# Reshaping an antibody interface on carboxymuconolactone decarboxylase

The antibody Fv in this study covered a patch of helices and adjoining loops on a bacterial carboxymuconolactone decarboxylase, a surface mixing small residues with charged ones. All structures and changes in binding described here were predicted by computation, and none was measured.

Target: MISTTAAGAIEQGRADERRRRGEDTLAAITGSAGQSVVDALRDLSPELGHWIVDFAYGDVFSRPALSLPTRELTTIAALTALGNAQPQLKVHIEGALNVGCTPEQIVEVIIQMAVYAGFPSALNGISAAREVFERRGVTIAVHP

Starting design: VH: EVKLVESGGDLVKPGGSLKLSCAASGFTFSEYMMSWVRQTPDKRLEWVATIQLDESSTYYPDSVKGRFTISRDNAKNTLYLQIDSLKSEDTAIYFCARLGPGLQSAYWGQGTSVTVSS VL: DIVMTQSPATLSVTPGDRVSLSCRASQTVDDYLHWYQQKSHESPRLLIKFASRLESGIPSRFSGSGSGSDFTLSINSVEPEDVGVYYCQNGFSFPSTFGGGTKLEIK

Here is the predicted structure of the unmutated complex.
Amino acid sequence: MISTTAAGAIEQGRADERRRRGEDTLAAITGSAGQSVVDALRDLSPELGHWIVDFAYGDVFSRPALSLPTRELTTIAALTALGNAQPQLKVHIEGALNVGCTPEQIVEVIIQMAVYAGFPSALNGISAAREVFERRGVTIAVHP
Amino acid sequence: EVKLVESGGDLVKPGGSLKLSCAASGFTFSEYMMSWVRQTPDKRLEWVATIQLDESSTYYPDSVKGRFTISRDNAKNTLYLQIDSLKSEDTAIYFCARLGPGLQSAYWGQGTSVTVSS
Amino acid sequence: DIVMTQSPATLSVTPGDRVSLSCRASQTVDDYLHWYQQKSHESPRLLIKFASRLESGIPSRFSGSGSGSDFTLSINSVEPEDVGVYYCQNGFSFPSTFGGGTKLEIK
Repeated sequence: MISTTAAGAIEQGRADERRRRGEDTLAAITGSAGQSVVDALRDLSPELGHWIVDFAYGDVFSRPALSLPTRELTTIAALTALGNAQPQLKVHIEGALNVGCTPEQIVEVIIQMAVYAGFPSALNGISAAREVFERRGVTIAVHP
Repeated sequence: EVKLVESGGDLVKPGGSLKLSCAASGFTFSEYMMSWVRQTPDKRLEWVATIQLDESSTYYPDSVKGRFTISRDNAKNTLYLQIDSLKSEDTAIYFCARLGPGLQSAYWGQGTSVTVSS
Repeated sequence: DIVMTQSPATLSVTPGDRVSLSCRASQTVDDYLHWYQQKSHESPRLLIKFASRLESGIPSRFSGSGSGSDFTLSINSVEPEDVGVYYCQNGFSFPSTFGGGTKLEIK
């Protein structure tokens, strides 16, 4: 039980709102997949899971200047370019579909990364997208 | 505040065509996937069309593919369903729905009735 | 298409009863399973999303469980206002599909 001052109660209220905002934003993007990542961290680093919810989703993804579809396409670009984050890339490709990004938009973002991160990163990104699209029953018209 | 109002349902003959409309208000229409769901007289629900934030990606079940066309006008906050080559099994109440994550819908219109009868 | 099978087709209960409605998917839908209630002459109302998350404004007597292909909607103390038809919905893949519904009635 905390013995609260008025300042301490205000600070706890802000922390609670931050957490709730992060949880709501994470669920809106990833359904249960993002929470599964957070849950898997409990044995070695629950703090990293808390920071994912609080900072990534509570502080950053919830900022209103960019819509969630735009944030997901941006995230796919960054993760494709990094080249070493395939599990997170697949989560965000699925998240992009969940918030209304088209399969064509997702593929176009990945293709663009060949220019900046090279063909291996873009090819791995296409492989990640194919896996997610197959799971979700999504098809795309190919335009040479 | 979210409001969806369907219109355009009618009595039509087999082989005919009909265009349904859904007027949306109370939210930023262009930021949401939209769908049409029908309920047949036996109370079964069937998802018949989904459209992403723009018209580039649309989805249909095989039962209506090639006959139904979903479209949207984001400037007018309006969703459409063009129904061609109508069959008696298309008789249903057609609902407009705003989709959330995972294709769930918390917001539905009141429905518009389509009856296909000779 | 993923076929959603609901059972029982009709469930007759007394107010206060604890009830469970079953929904089975023909293949995994992970937790992309949503539950709706439809009262007479109304549009469907979202109750549960992602198998177990209660929608805002829905009474806490409703709960959902399951994952993969077997799902349950539970009402821990049925009230007369709960009469209606309950549908599960696959949100995992296109096309999205609904179960055939379970009609809940009061004896």

The prefixes H: and L: mark the antibody's heavy and light chains, each numbered sequentially, and unprefixed residues belong to the target. At the start, the heavy chain mainly covered the loop around Gly100 and Thr102, while the light chain reached from Ala27 and Ser32 across to Asn98 and Arg136. Each mutant was built from, and compared with, the best design so far, called the working design.

## H:Ser57Leu/L:Phe50Ile/L:Ser93Leu

With these swaps, interaction with the target was predicted to be strongly disfavoured. H:Ser57 had rested on Thr102 and hydrogen-bonded to Glu104, a bond leucine cannot make. L:Phe50 had lain against Gly31, and L:Ser93 had grazed Arg136. The mutant could not be placed reliably, so its contacts were unknown.

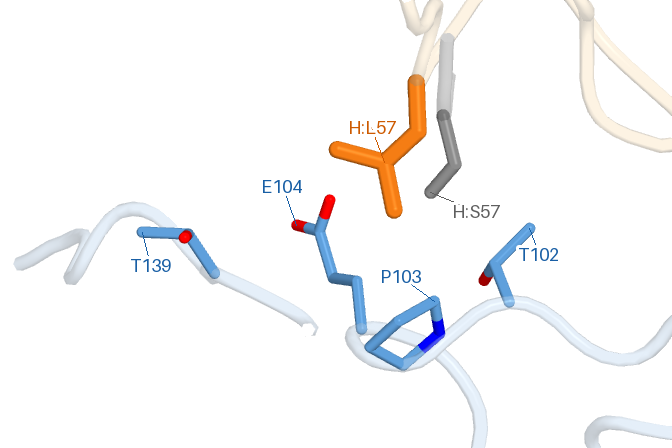
H:Ser57Leu near Thr102 and Glu104, with the old side chain gray, the new one orange and target residues blue. In every panel, a dashed line is a polar contact in that particular model; the discussion ignores those that don't recur across predictions.

## H:Leu53Phe/L:Arg53Lys/L:Phe92Ser

This combination appeared to impair modelled binding severely. H:Leu53 had fitted against Pro69 and Gly100, L:Arg53 had bonded to the Gly31 backbone, and L:Phe92 had covered Arg135 and Arg136. Serine would give up that broad cover, but without a trustworthy pose the cause stayed open.

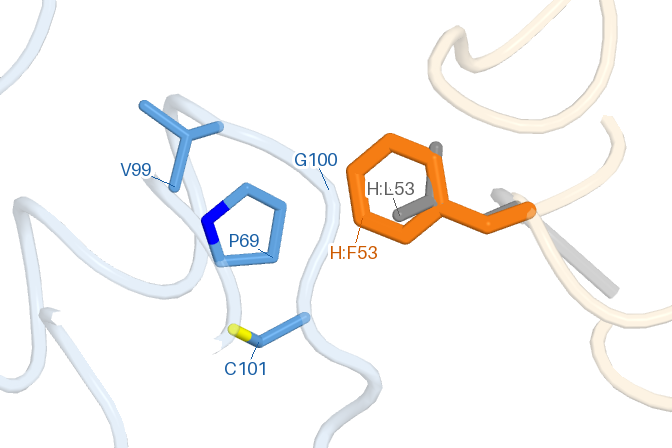
H:Leu53Phe near Pro69 and Gly100, laid onto the earlier design's pose.

## H:Gln52Arg/H:Gly102Gln/L:Phe50Thr

For this mutant, predicted binding strength grew greatly, and it became the working design. In CDR-H2, H:Gln52 had simply rested on Gly100 and Thr102. Arginine kept Thr102, reached Leu97 and hydrogen-bonded to the backbones of Leu97 and Cys101. In CDR-H3, H:Gly102 had only brushed Asn98, whereas glutamine lay against it, paired with it backbone to backbone, and bonded to the Ala27 and Ala28 backbones. L:Thr50 retained little of phenylalanine's contact with Gly31.

Helix ends often expose carbonyl oxygens, which long hydrogen-bond donors can reach. That plausibly explained the gain, although the swaps were not tested separately.

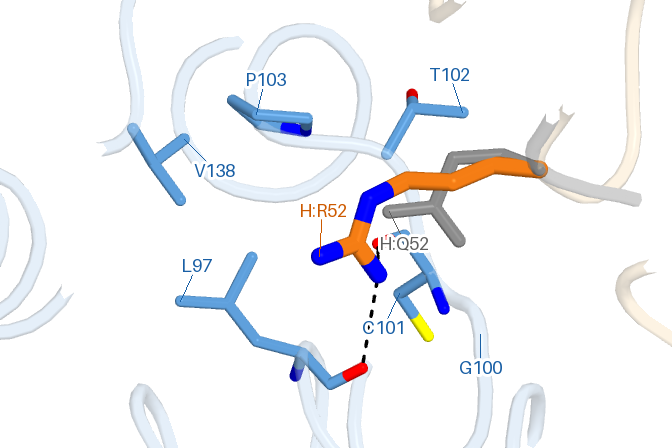
H:Gln52Arg beside Leu97, Gly100, Cys101 and Thr102.

## H:Glu31Met/H:Ser57Arg/L:Arg53Glu

Of the working design and this mutant, the working design was by far the better predicted binder. H:Glu31 had skimmed Ser67 and Pro69, H:Ser57 had bonded to Glu104, and L:Arg53 had by now formed a salt bridge with Asp24. Glutamate there might repel Asp24, though no dependable pose emerged to check this.

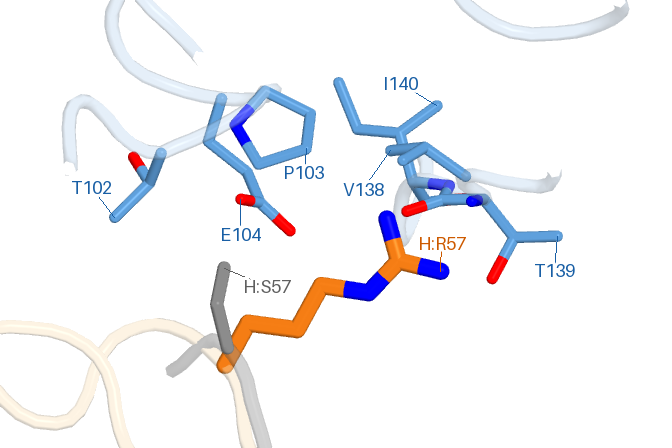
H:Ser57Arg near Thr102 and Glu104, laid onto the earlier design's pose.

## L:Asp31Asn/L:Leu54Tyr/L:Pro95Arg

Under these swaps, interaction was predicted to be favoured, and the mutant became the working design. L:Asn31 stayed against Ser32 but lost aspartate's hydrogen bond. L:Asp30 bonded to Ser32 instead, leaving its salt bridge with Arg135. Neither L:54 nor L:95 touched the target steadily, before or after. Elsewhere, H:Arg52 settled onto Gly100 and H:Gln102 onto Ala28. Removing negative charge from a loop near Glu94 may have helped, but the contacts gave no clear explanation.

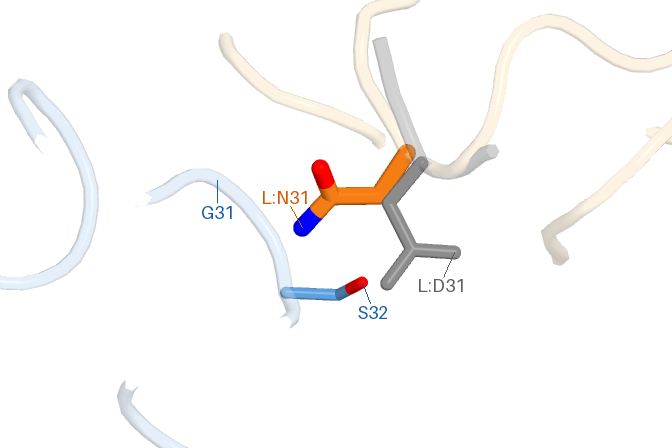
L:Asp31Asn beside Gly31 and Ser32.

## H:Leu53Gln/L:Asn31Ser/L:Phe94Met

These swaps appeared to have little effect on predicted binding, and the working design was kept. H:Gln53 lost most of leucine's contact with Pro69 and Gly100, and L:Met94 lost phenylalanine's contact with Leu97 and Val138. However, L:Ser31 hydrogen-bonded to Ser32. The pose shifted, with H:Arg52 trading Leu97 for the Gly100 backbone and L:Asp30 regaining Arg135. New polar contacts may have offset the lost packing.

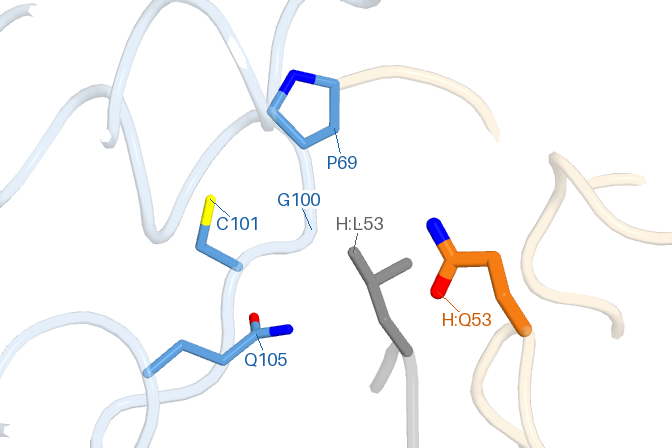
H:Leu53Gln near Pro69 and Gly100.

## H:Pro101Arg/L:Tyr32Thr/L:Arg53Tyr

Here the computed strength of binding shrank sharply, and no reliable pose was found. H:Pro101 had nestled against Ala28 and Val99, and L:Arg53 had paired with Asp24. L:Tyr32 had touched Gly31, Asn98 and Arg136 while hydrogen-bonding to Glu94 and Asn98. Threonine was probably too short for that role, though any of the swaps could have contributed.

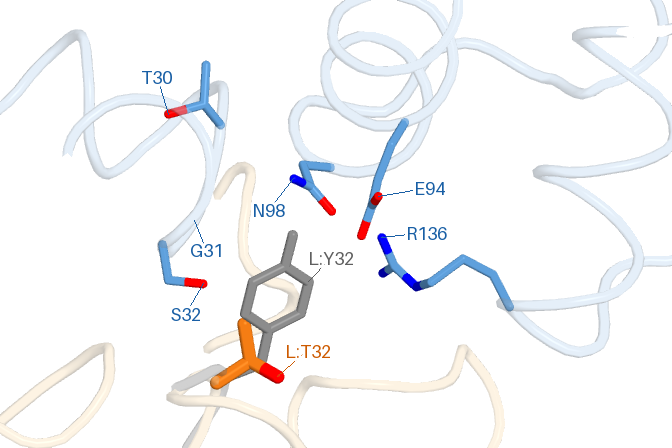
L:Tyr32Thr near Glu94, Asn98 and Arg136, laid onto the earlier design's pose.

## H:Leu103Ala/L:Asn31Ser/L:Phe94Met

Between this mutant and the working design, the prediction favoured the working design. L:Ser31 bonded to the Ser32 backbone, but L:Met94 again left Leu97 and Val138, and H:Arg52 let go of Leu97 and Gly100. Neither leucine nor alanine at H:103 touched the target steadily. Since the light-chain swaps had been tolerated alongside H:Leu53Gln, H:Leu103 may have mattered indirectly, perhaps by supporting CDR-H3.

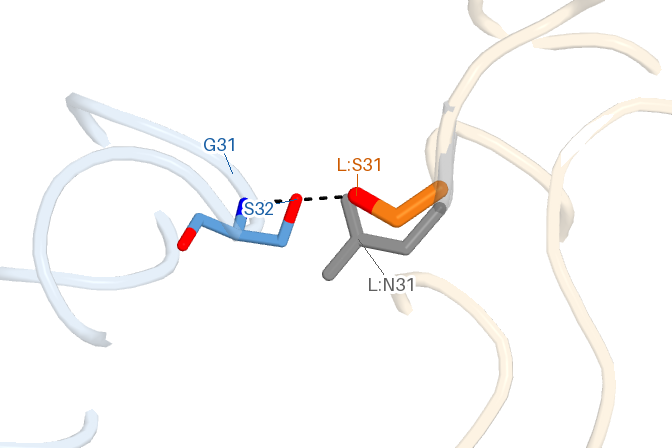
L:Asn31Ser beside Gly31 and Ser32.

## H:Leu53Gln/H:Leu103Ala/L:Phe94Met

With this set, modelled interaction was disfavoured. H:Gln53 only grazed Pro69 and Gly100, L:Met94 made no lasting contact, and H:Arg52 again exchanged Leu97 for the Gly100 backbone. H:Leu103Ala was present in both weaker L:Met94 mutants and absent from the neutral one, which strengthened the suspicion against it without isolating it.

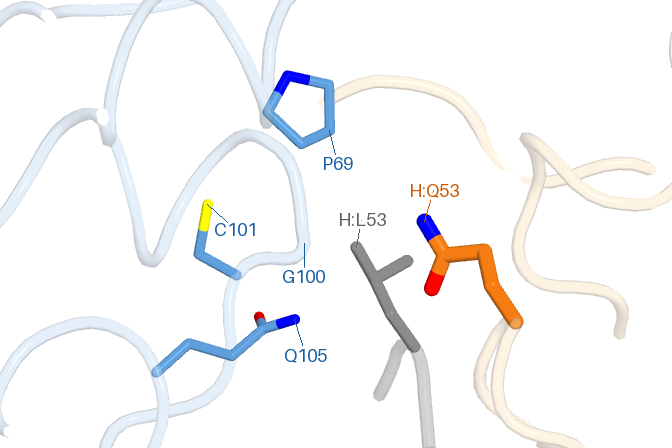
H:Leu53Gln near Pro69, Gly100 and Gln105.

## H:Asp54Thr/L:Phe92His/L:Phe94Ile

This mutant appeared to impair predicted binding greatly. H:Thr54, like the aspartate before it, stayed at the fringe near Thr102. In CDR-L3, L:His92 lost both the packing and the backbone bond with Arg136, while L:Ile94 lost Leu97 and Val138. H:Arg52 also released Cys101, and H:Gln102 lost its backbone pairing with Asn98. New hydrogen bonds elsewhere apparently could not compensate.

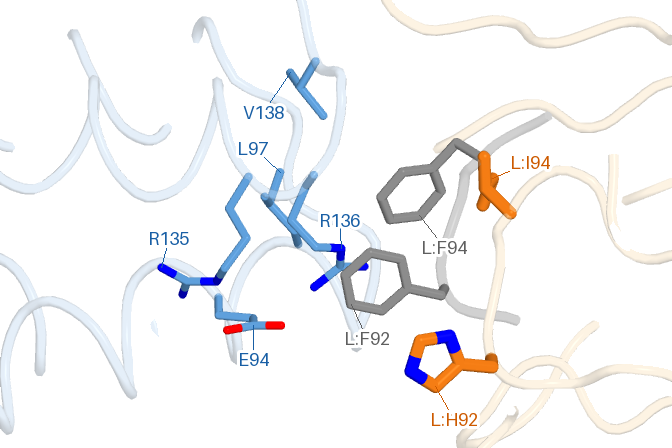
L:Phe92His and L:Phe94Ile near Leu97, Arg136 and Val138.

## H:Leu53Val/H:Ser57Leu/L:Asp30Thr

For this combination, expected binding strength fell steeply. H:Leu53 had covered Pro69 and Gly100, H:Ser57 had touched Thr102, and L:Asp30 had bonded to Ser32 despite the nearby like charge of Glu94. As with the earlier enlargements of H:Ser57, no credible pose resulted, suggesting limited room there, although other swaps always came along.

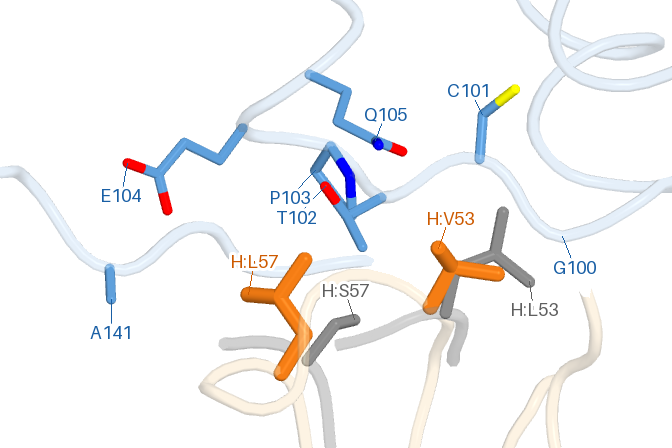
H:Leu53Val and H:Ser57Leu near Gly100, Thr102 and Glu104, laid onto the earlier design's pose.

## H:Glu31Gly/H:Arg52Lys/H:Leu53Phe

The better predicted binder of this pair was the working design, by a wide margin. H:Gly31 lost glutamate's contact with Ser67, while H:Phe53 preserved those with Pro69 and Gly100. H:Lys52 held Cys101 and Thr102 but lost Leu97 and Gly100. Positive charge alone seemed insufficient, perhaps because lysine lacks the broad guanidinium group that can bridge separate carbonyls.

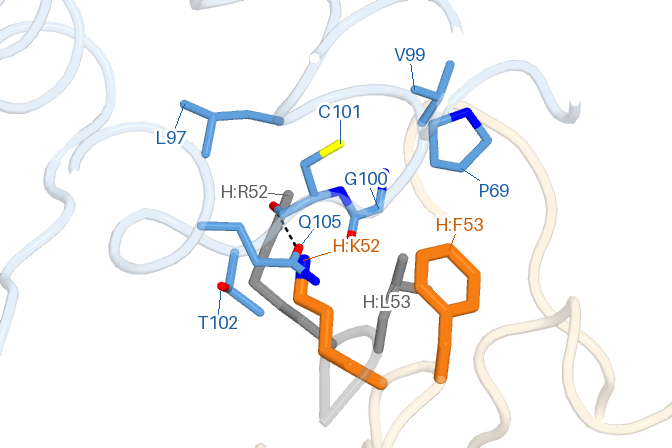
H:Arg52Lys and H:Leu53Phe beside Pro69, Leu97, Gly100 and Cys101.

## H:Arg52Leu/L:Asn31Ser/L:Phe92Tyr

Under these changes, computed interaction was heavily disfavoured. H:Leu52, unable to donate side-chain hydrogen bonds, kept only Thr102, and L:Ser31 scarcely reached Gly31 and Ser32. L:Tyr92 retained phenylalanine's hold on Arg136 and added a bond to the Arg135 backbone, leaving the loss of arginine as the likeliest cause.

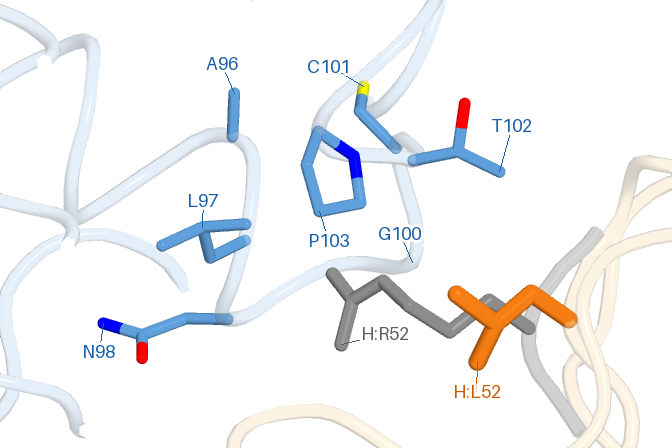
H:Arg52Leu beside Leu97, Cys101 and Thr102.

## H:Glu31Asp/H:Arg52Gln/H:Gln102Gly

These swaps appeared to weaken modelled binding severely. The shorter H:Asp31 lost Ser67, and the other swaps restored starting residues. H:Gln52 touched only Thr102, while H:Gly102 kept the backbone pairing with Asn98 but lost Ala27 and Ala28. The result supported the value of the long donors, without separating them.

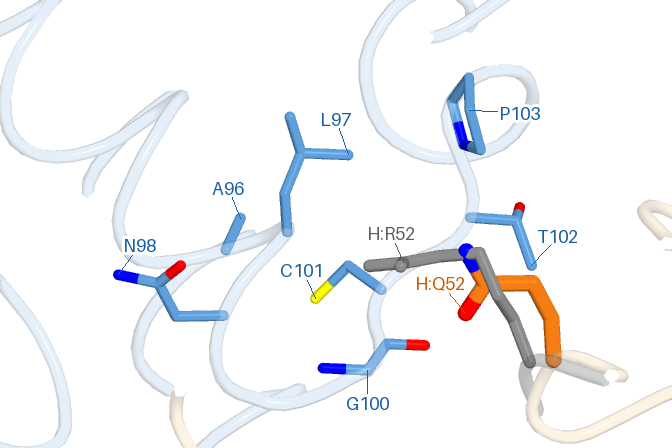
H:Arg52Gln beside Leu97, Gly100 and Cys101.

## L:Asp30Glu/L:Tyr32His/L:Phe92Ala

For this mutant, predicted strength dropped sharply, and its position on the target was uncertain. Glutamate might have carried the L:30 charge closer to Glu94, histidine has less reach than L:Tyr32 used to bond Glu94 and Asn98, and alanine could hardly cover Arg136 as L:Phe92 had. These remained conjectures.

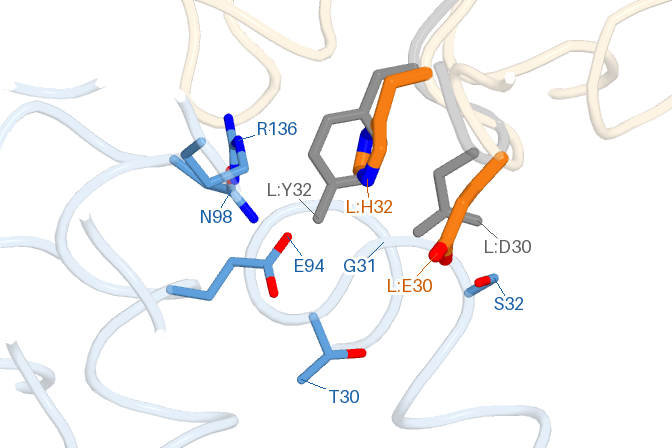
L:Tyr32His and L:Asp30Glu near Ser32, Glu94 and Asn98, laid onto the earlier design's pose.

## H:Arg52Gln/H:Gln102Gly/L:Asn31Ser

Set against this mutant, the working design was much the better predicted binder. H:Gln52 again kept only Thr102, and H:Gly102 merely brushed Asn98. L:Ser31 bonded to Ser32, while L:Asp30 lost its own bond there. Because H:Glu31 was intact this time, the shared reversions probably accounted for most of both declines.

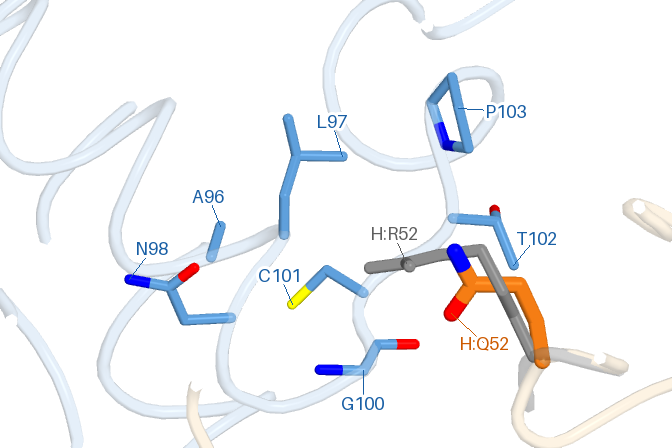
H:Arg52Gln near Leu97, Cys101 and Thr102.

## The final design

The best design carried H:Gln52Arg/H:Gly102Gln/L:Phe50Thr and L:Asp31Asn/L:Leu54Tyr/L:Pro95Arg. It was predicted to bind far better than the start, with a confidently modelled interface.

Final design: VH: EVKLVESGGDLVKPGGSLKLSCAASGFTFSEYMMSWVRQTPDKRLEWVATIRLDESSTYYPDSVKGRFTISRDNAKNTLYLQIDSLKSEDTAIYFCARLGPQLQSAYWGQGTSVTVSS VL: DIVMTQSPATLSVTPGDRVSLSCRASQTVDNYLHWYQQKSHESPRLLIKTASRYESGIPSRFSGSGSGSDFTLSINSVEPEDVGVYYCQNGFSFRSTFGGGTKLEIK

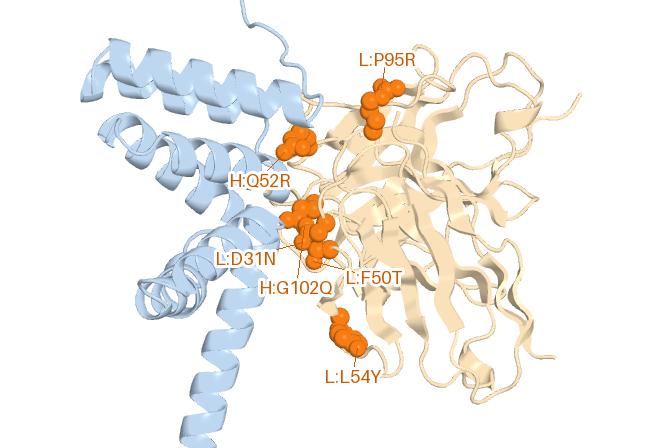
The whole final complex, with the target pale blue, the binder pale orange and side chains that differ from the start as orange spheres.

## What this target wants from a binder

The predictions favoured long hydrogen-bond donors aimed at the target's backbone: arginine at H:52 for Leu97 and Cys101, and glutamine at H:102 for Ala27 and Ala28. Around them, they favoured tyrosine at L:32 to reach Glu94 and Asn98, a large aromatic at L:92 over Arg136, arginine at L:53 opposite Asp24, and a small residue at H:57 beside Thr102. H:53, L:31 and L:94 tolerated some change together.

The swaps to avoid were those that shortened the donors, shrank the aromatics at L:32 and L:92, reversed the charge at L:53, enlarged H:57 or trimmed H:Leu103. Because every swap came with others, each of these preferences remained an inference.